A tyrosine lies at the heart of this site on a putative Fis-like DNA-binding protein from Gammaproteobacteria, amid helical surface bordered by a polar loop. The starting binder was a 65-residue miniprotein that laid its first helix across that tyrosine.

Target sequence: MDVPSFEQEQSGEPASSGNLASGCVLAESVRNALDQYFETLDGQSSHDLYALVMNEVERPLLACVLERCNGNQSRAAALLGLNRATLRKKLRAHGLISENGHGNGNGAQR

Starting binder: QSYEEYSPRKKRKFERLQKRALRTAFAIADYQAALKSGEATPEMEQEVEDNIRKAKEDKEDFLND

Here is the predicted structure of the unmutated complex.
């Protein structure tokens, strides 16, 4: 019994993967971003990809939590499960607070 | 050839390329989401185009080293 031969190009891609019940919008966004990232690198090997991705995710995470805490770093640290010194270091690294108390535009908003 | 074998100059070029590639991917995702919500702006479209152009430049610079 021969296997039917179907041309893989017979139909276009499924319209979207929405029918696959991918209720994980975050997971889909990460996959799509990484697919694009690897296409840009075009076969080059990545270096420290975990840190690279986590740093870019970390910036909006810290910014959002700090904003919801009205700039209160102690409250934000407690929410995030980080000690305050660790959070402060990360905030400086991402430019979300000033190193010298001088803000980008007006870092005094806390 | 792996990253550890690159010269210090080539390592810096590769790291710049990697960061650009990821930021380009995020800019595209942000723009696509804004298109779906009707909030896309010409500035967002320009940011995507700029990132794509710079990624190509950074890739060429790395490959030519």
């Amino acid at each position: 019994m021969d296997v039917p031969s179907f041309e893989q190009e017979q139909s276009g891609e499924p319209a979207s993967s929405g029918n696959l019940a991918s209720g994980c919008v975050l997971a889909e966004s990460v996959r799509n971003a990484l697919d694009q990232y690897f296409e840009t690198l075009d076969g080059q090997s990545s270096h420290d990809l975990y840190a690279l991705v986590m740093n870019e995710v970390e910036r909006p995470l810290l910014a959002c939590v700090l904003e919801r805490c009205n700039g209160n770093q102690s409250r934000a640290a407690a929410l995030l499960g980080l000690n305050r010194a660790t959070l402060r270091k990360k905030l400086r690294a991402h430019g979300l607070i000033s190193e010298n108390g001088h803000g980008n535009g007006n870092g005094a908003q806390r | 050839q792996s990253y550890e074998e690159y010269s210090p100059r080539k390592k810096r070029k590769f790291e710049r390329l990697q960061k650009r590639a990821l930021r380009t991917a995020f800019a595209i995702a942000d723009y696509q989401a804004a298109l779906k919500s009707g909030e896309a702006t010409p500035e967002m479209e320009q940011e995507v185009e700029d990132n794509i152009r710079k990624a190509k430049e950074d890739k060429e610079d790395f490959l030519n080293d």

All structures and outcomes here were computed, with each effect judged from a modelled interface rather than measured. Every round mutated the reference, meaning the best binder up to that point.

## Round 1: Glu15Lys

Glu15Lys reversed the charge of a first-helix residue that only grazed the target's His47. Predicted binding was essentially unchanged, and the reference stayed. Lysine grazed the same histidine, suggesting that charge mattered little here.

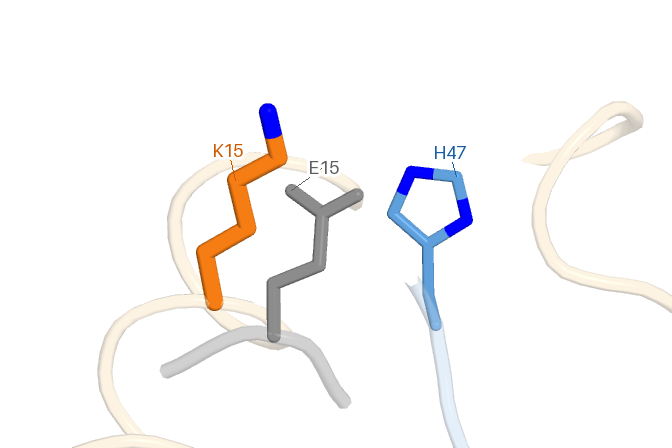
Glu15Lys beside the target's His47, with the old side chain gray, the new one orange and target residues blue. In every panel, a dashed line is a polar contact in that particular model; the text follows the consensus of the predictions, so the two can differ.

## Round 2: Tyr3Phe

Tyr3Phe removed the hydroxyl from a binder loop residue resting against the target's His47. The mutation was predicted to be harmless but no help, and was not kept. Phenylalanine preserved the contact, which probably depended on the ring.

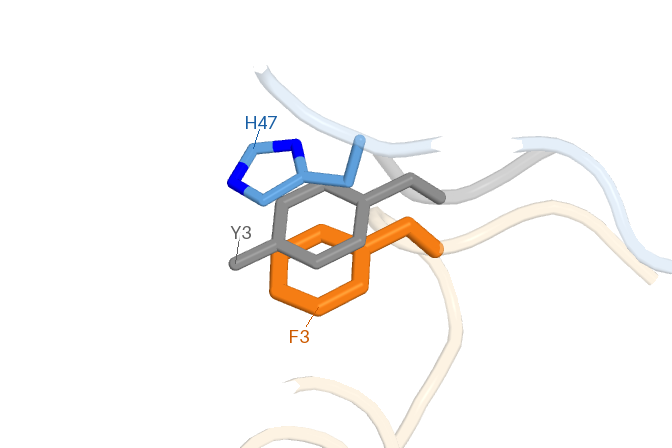
Tyr3Phe with the target's His47.

## Round 3: Ala33Gln

Ala33Gln lengthened a first-helix residue that had no lasting contact with the target. The variant ranked about level with the reference and was set aside. Glutamine found no steady partner either.

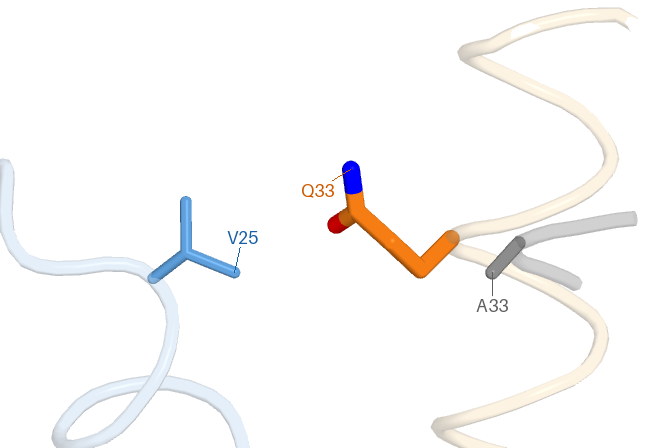
Ala33Gln with the target's Val25.

## Round 4: Phe14Trp, Gln18Arg, Phe62Leu

Phe14 lay against the target's Ser46 and His47, Gln18 hydrogen-bonded to its Tyr37 and His47 backbone, and Phe62, on the second helix, brushed its Gln44. Replacing them was predicted to impair binding, so the reference stood. The variant could not be placed reliably. Arginine may have disrupted the glutamine's hydrogen bonds, but the three effects could not be separated.

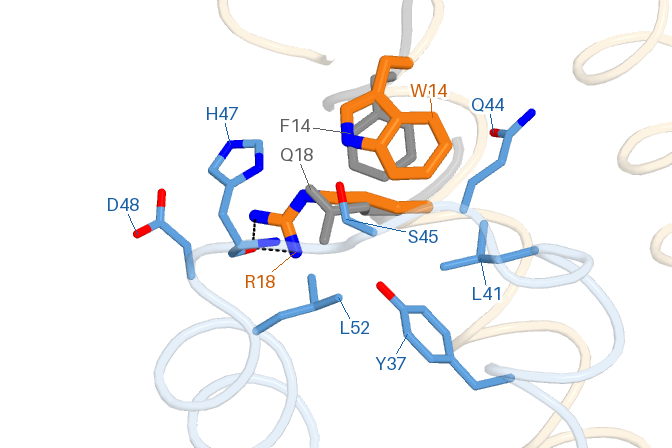
Gln18Arg and Phe14Trp near the target's Tyr37, Leu41, His47 and Leu52.

## Round 5: Tyr3Glu, Arg23Trp, Lys59Ile

Tyr3 touched the target's His47, while Arg23 and the second helix's Lys59 formed salt bridges with its Glu56 and Asp42, respectively. The triple mutant ranked lower and was dropped. Its binding position was uncertain, though removing both positive partners of those acids was a plausible cause.

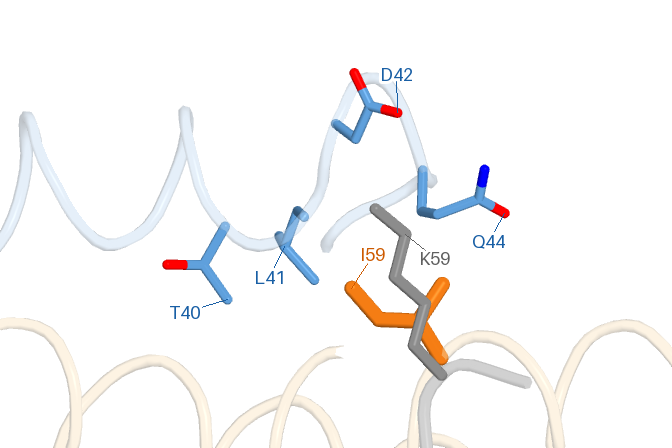
Lys59Ile near the target's Thr40, Leu41, Asp42 and Gln44.

## Round 6: Leu22Val, Ala25Gly, Ala27Asn

On the first helix, Leu22 contacted the target's Tyr37, Leu52, Val53 and Glu56, Ala25 met its Ala33 and Gln36, and Ala27 had no steady partner. Predicted binding was much stronger, and this variant became the reference.

Val22 kept the leucine's contacts except Val53, Gly25 only skimmed the surface, and Asn27 made no lasting contact. Meanwhile, the binder's Phe26 gained the target's Val30 and Val53. Smaller residues at 22 and 25 may have let the ring settle onto these hydrophobic side chains, although no mutation was tested alone.

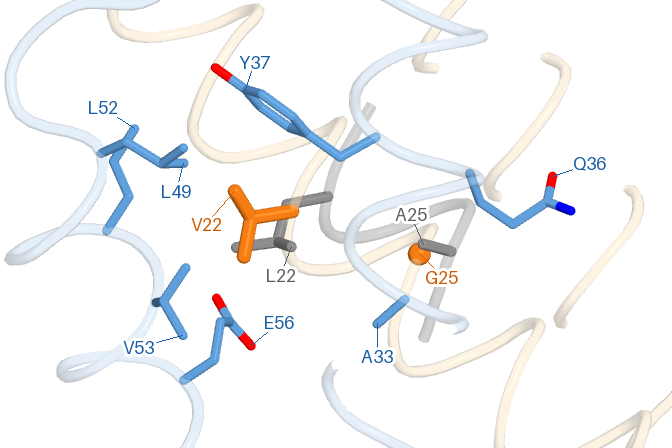
Leu22Val and Ala25Gly facing the target's Ala33, Gln36, Tyr37, Leu52, Val53 and Glu56.

## Round 7: Val22Glu, Phe26Leu, Lys36Glu

Val22 sat against the target's Tyr37, Leu52 and Glu56, Phe26 covered its Val30, Ala33, Val53 and Glu56, and Lys36 just reached its Glu28. This combination was predicted to bind far more weakly and was discarded. No dependable arrangement emerged. Both new glutamates could have faced target acids, and leucine offered less hydrophobic surface than the ring.

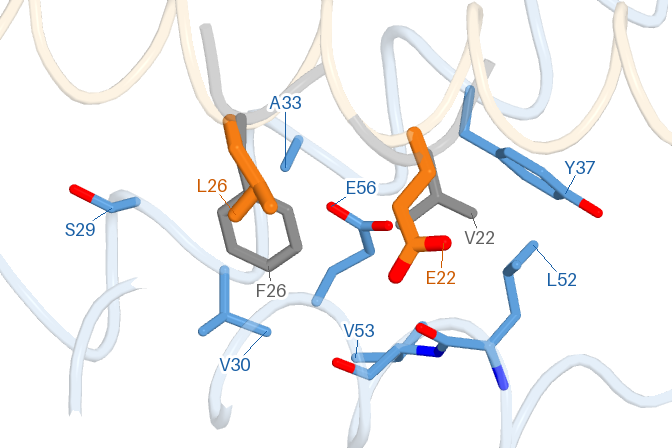
Val22Glu and Phe26Leu near the target's Val30, Tyr37, Leu52, Val53 and Glu56.

## Round 8: Lys19Met, Ala21Leu, Phe26Tyr

Lys19 brushed the target's Leu52, Ala21 nestled against its Tyr37 and Thr40, and Phe26 occupied the patch around its Val30 and Val53. The variant ranked far lower, leaving the reference in place. Its contacts could not be trusted, but leucine may have crowded the alanine's space, and the tyrosine hydroxyl may have suited the nonpolar patch poorly.

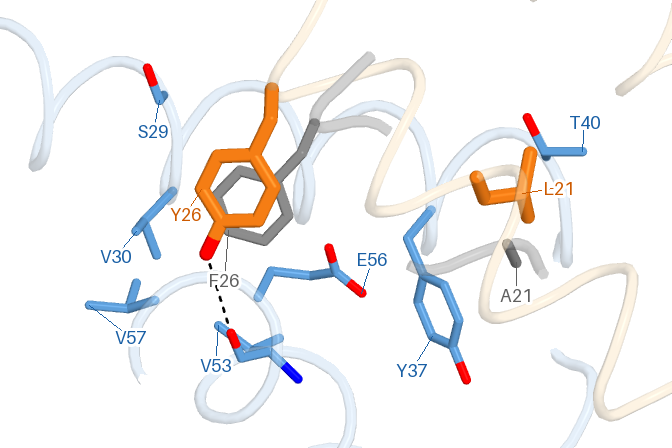
Phe26Tyr and Ala21Leu near the target's Val30, Tyr37, Thr40 and Val53.

## Round 9: Tyr6Thr, Gln18Glu, Arg23Gln

Tyr6, in a loop, grazed the target's Gln44. Gln18 bonded to the target's Tyr37 and His47 backbone, and Arg23 paired with its Glu56. Together the mutations were predicted to impair binding severely and were not retained.

Thr6 lost contact, Glu18 hydrogen-bonded to the target's Tyr37 and Ser46 but left His47, and Gln23 held Glu56 by a hydrogen bond instead of a salt bridge. The binder's Phe26 also lost the target's Val53, despite gaining Ser29. Glutamate cannot donate hydrogen bonds as an amide does, which may have contributed alongside the lost charge pair.

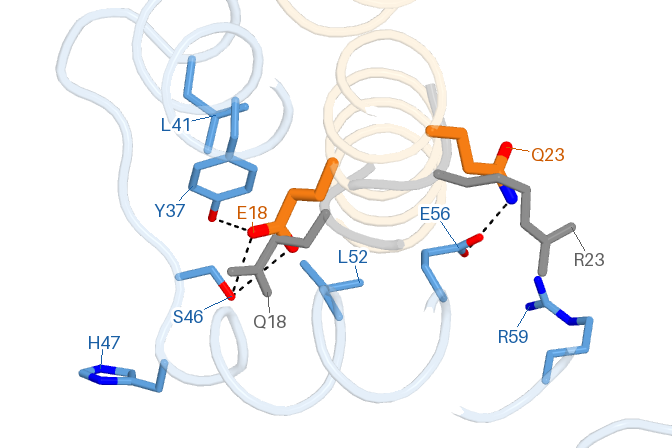
Gln18Glu and Arg23Gln with the target's Tyr37, Ser46, His47, Glu56 and Arg59.

## Round 10: Gln18Met, Ala21Glu, Phe26His

Gln18 and Ala21 both met the target's Tyr37, while Phe26 lay over its Val30 and Val53. Predicted binding was much weaker, and the reference held. The complex was too uncertain to interpret. Methionine lacked the amide, glutamate added bulk and charge, and histidine was more polar, so any of them could have been responsible.

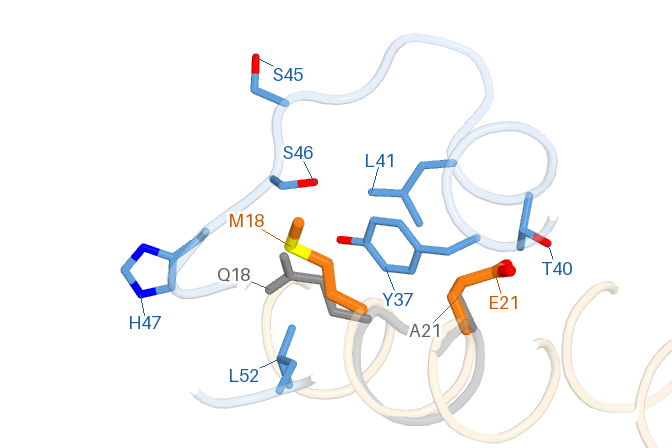
Gln18Met and Ala21Glu, laid onto the reference's pose, near the target's Tyr37, Thr40 and His47.

## Round 11: Tyr3Asn, Ile28Leu, Gln32Asn

Tyr3 leaned on the target's His47, Ile28 met its Gln36, and Gln32 lightly touched its Asn32. The set was predicted to be very harmful and was left behind. Neither new asparagine kept a steady contact, and Leu28 only grazed the target's Gln36. The binder's Gln18 stopped packing against His47, although its Lys59 gained a bond to the target's Asp42 backbone. Loosening at both ends of the interface probably outweighed that gain.

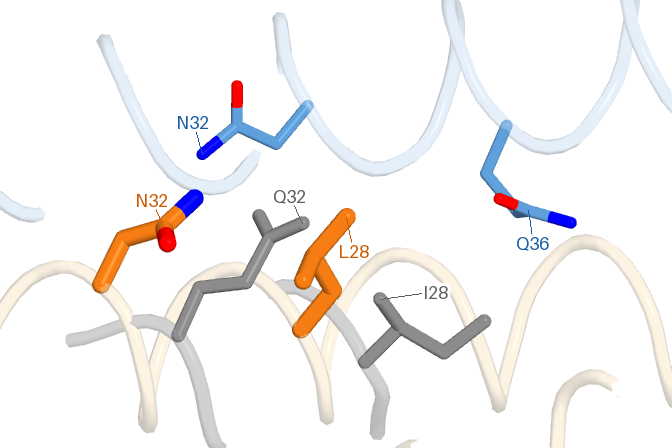
Ile28Leu and Gln32Asn with the target's Asn32 and Gln36.

## Round 12: Val22Tyr, Gly25Lys, Leu63Asn

Val22 contacted the target's Tyr37, Leu52 and Glu56, Gly25 skimmed its Ala33 and Gln36, and Leu63, on the second helix, brushed its Gln44. The variant ranked far below the reference, which remained. No credible placement was found, perhaps because large side chains at 22 and 25 held the helices apart.

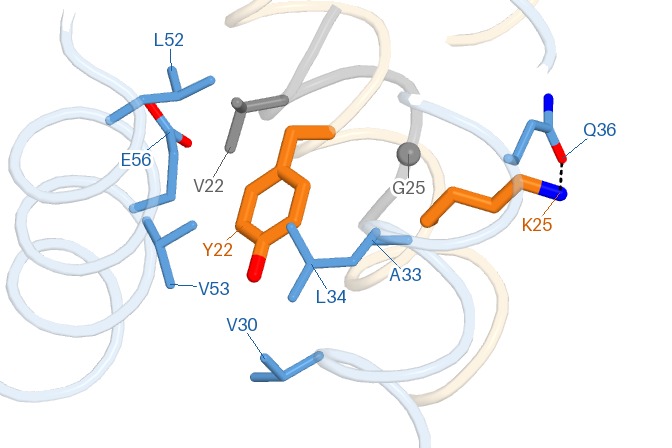
Val22Tyr and Gly25Lys near the target's Ala33, Gln36, Leu52, Val53 and Glu56.

## Round 13: Lys59Gln

Lys59Gln neutralized a residue that hydrogen-bonded to the target's Thr40 backbone and formed a salt bridge with its Asp42. It was predicted to weaken binding and was not adopted. Glutamine kept the backbone bond but lost the salt bridge, pointing to the value of positive charge here.

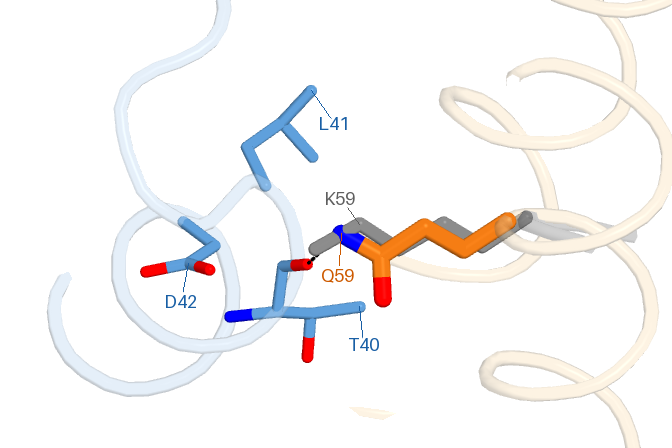
Lys59Gln with the target's Thr40, Leu41 and Asp42.

## Round 14: Phe26Tyr

Phe26Tyr, now alone, added a hydroxyl to the ring covering the target's Val30, Ala33, Val53 and Glu56. It ranked lower, so phenylalanine stayed. Tyrosine retained every contact except Val53, probably because accommodating a polar tip shifted the ring away from that valine.

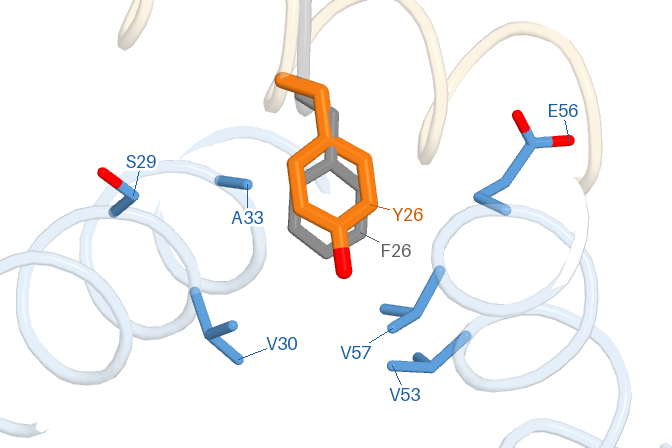
Phe26Tyr with the target's Val30, Ala33, Val53 and Glu56.

## Round 15: Tyr3Phe, Ala33Gln, Ser37Gln

Tyr3 rested against the target's His47, while the binder's Ala33 and Ser37 had no steady partners. This variant was predicted to bind more tightly and became the reference.

Phe3 kept the histidine contact, Gln33 reached the target's Val25, and Gln37 remained unengaged. The binder's Lys59 added a hydrogen bond to the target's Asp42 backbone. A longer interface may have helped, but credit could not be assigned: the first two mutations had each been neutral in the starting design, and Ser37Gln was never tried alone.

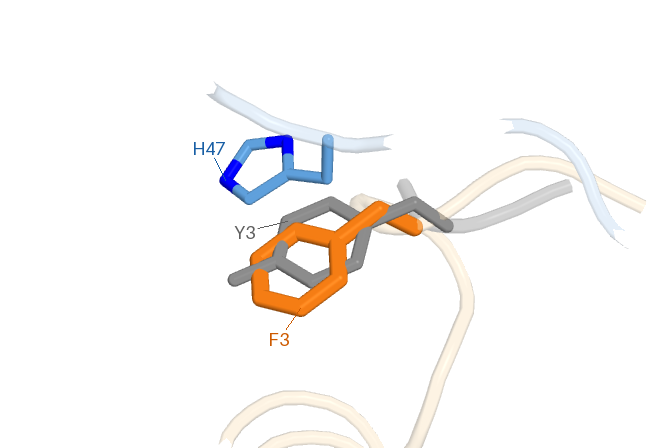
Tyr3Phe beside the target's His47.

## Round 16: Ile28Val

Ile28Val trimmed one carbon from a side chain lying against the target's Gln36. The mutation was predicted to improve binding and was carried forward. Valine kept that contact, while the binder's Phe14 lost the target's Gln44. These contacts did not explain the gain.

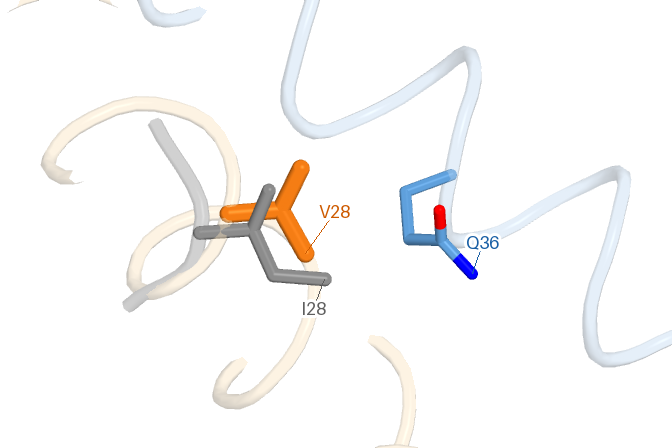
Ile28Val with the target's Gln36.

## Round 17: Gln18Thr, Ala21Ile, Gly25Val

Gln18 bonded to the target's Tyr37 and His47 backbone, Ala21 abutted its Tyr37 and Thr40, and Gly25 passed close to its Ala33 and Gln36. Predicted binding was far weaker, and the reference was kept. The variant had no reliable position. Threonine was probably too short for the glutamine's bonds, and the other branched residues may have crowded the target helix.

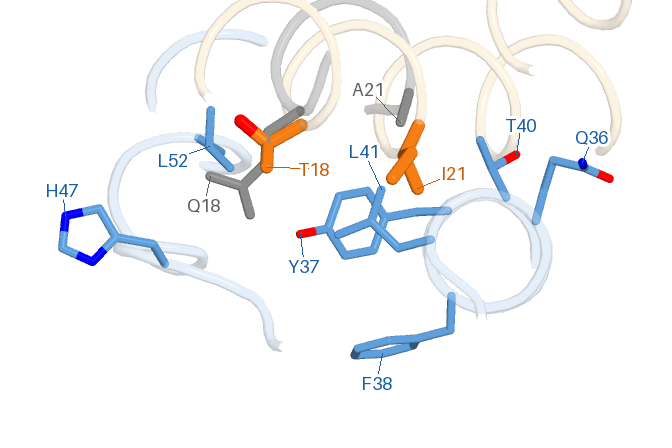
Gln18Thr and Ala21Ile, laid onto the reference's pose, near the target's Tyr37, Thr40 and His47.

## Round 18: Ala21Val

Ala21Val enlarged the methyl group facing the target's Tyr37 and Thr40. It ranked far lower and was not kept. Valine additionally touched the target's Gln36 and Leu41, and binder residues 14, 15 and 18 gained contacts. However, Val22 lost the target's Glu56, Val28 lost its Gln36, and Lys59 lost the bond to its Asp42 backbone. Extra bulk probably tilted the helix, consistent with every larger residue tried here appearing in a much lower-ranked variant.

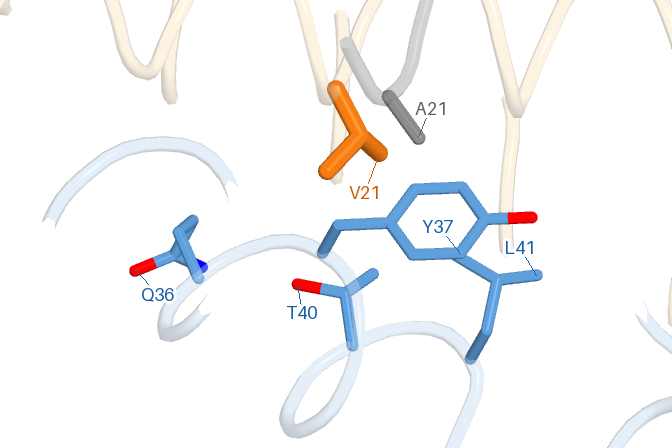
Ala21Val with the target's Gln36, Tyr37, Thr40 and Leu41.

## What the target wants

The best design came from round 16 and ranked far above the start, with a confidently predicted interface. It carried Tyr3Phe, Leu22Val, Ala25Gly, Ala27Asn, Ile28Val, Ala33Gln and Ser37Gln.

Final binder: QSFEEYSPRKKRKFERLQKRAVRTGFNVADYQQALKQGEATPEMEQEVEDNIRKAKEDKEDFLND

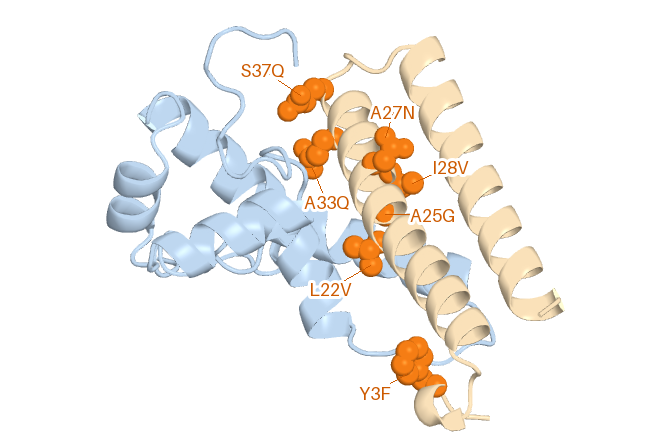
The whole final complex, with the target pale blue, the binder pale orange and side chains that differ from the start as orange spheres.

The predictions favored a closely fitting helix with small residues facing the target's Tyr37 and its neighbors: alanine at 21, valine at 22 and 28, and glycine at 25. They also favored phenylalanine at 26 over the target's Val30 and Val53, and lysine at 59 beside its Thr40 and Asp42. Single mutations supported the choices at 21, 26, 28 and 59.

Evidence from combined mutations was less direct. It favored glutamine at 18 for bonding to the target's Tyr37 and His47 backbone, an aromatic ring at 3 against that histidine, and arginine at 23 opposite the target's Glu56. The predictions argued against added bulk at 21, 22 or 25, a polar ring at 26, and losing the amide at 18 or the positive charges facing the target's acids.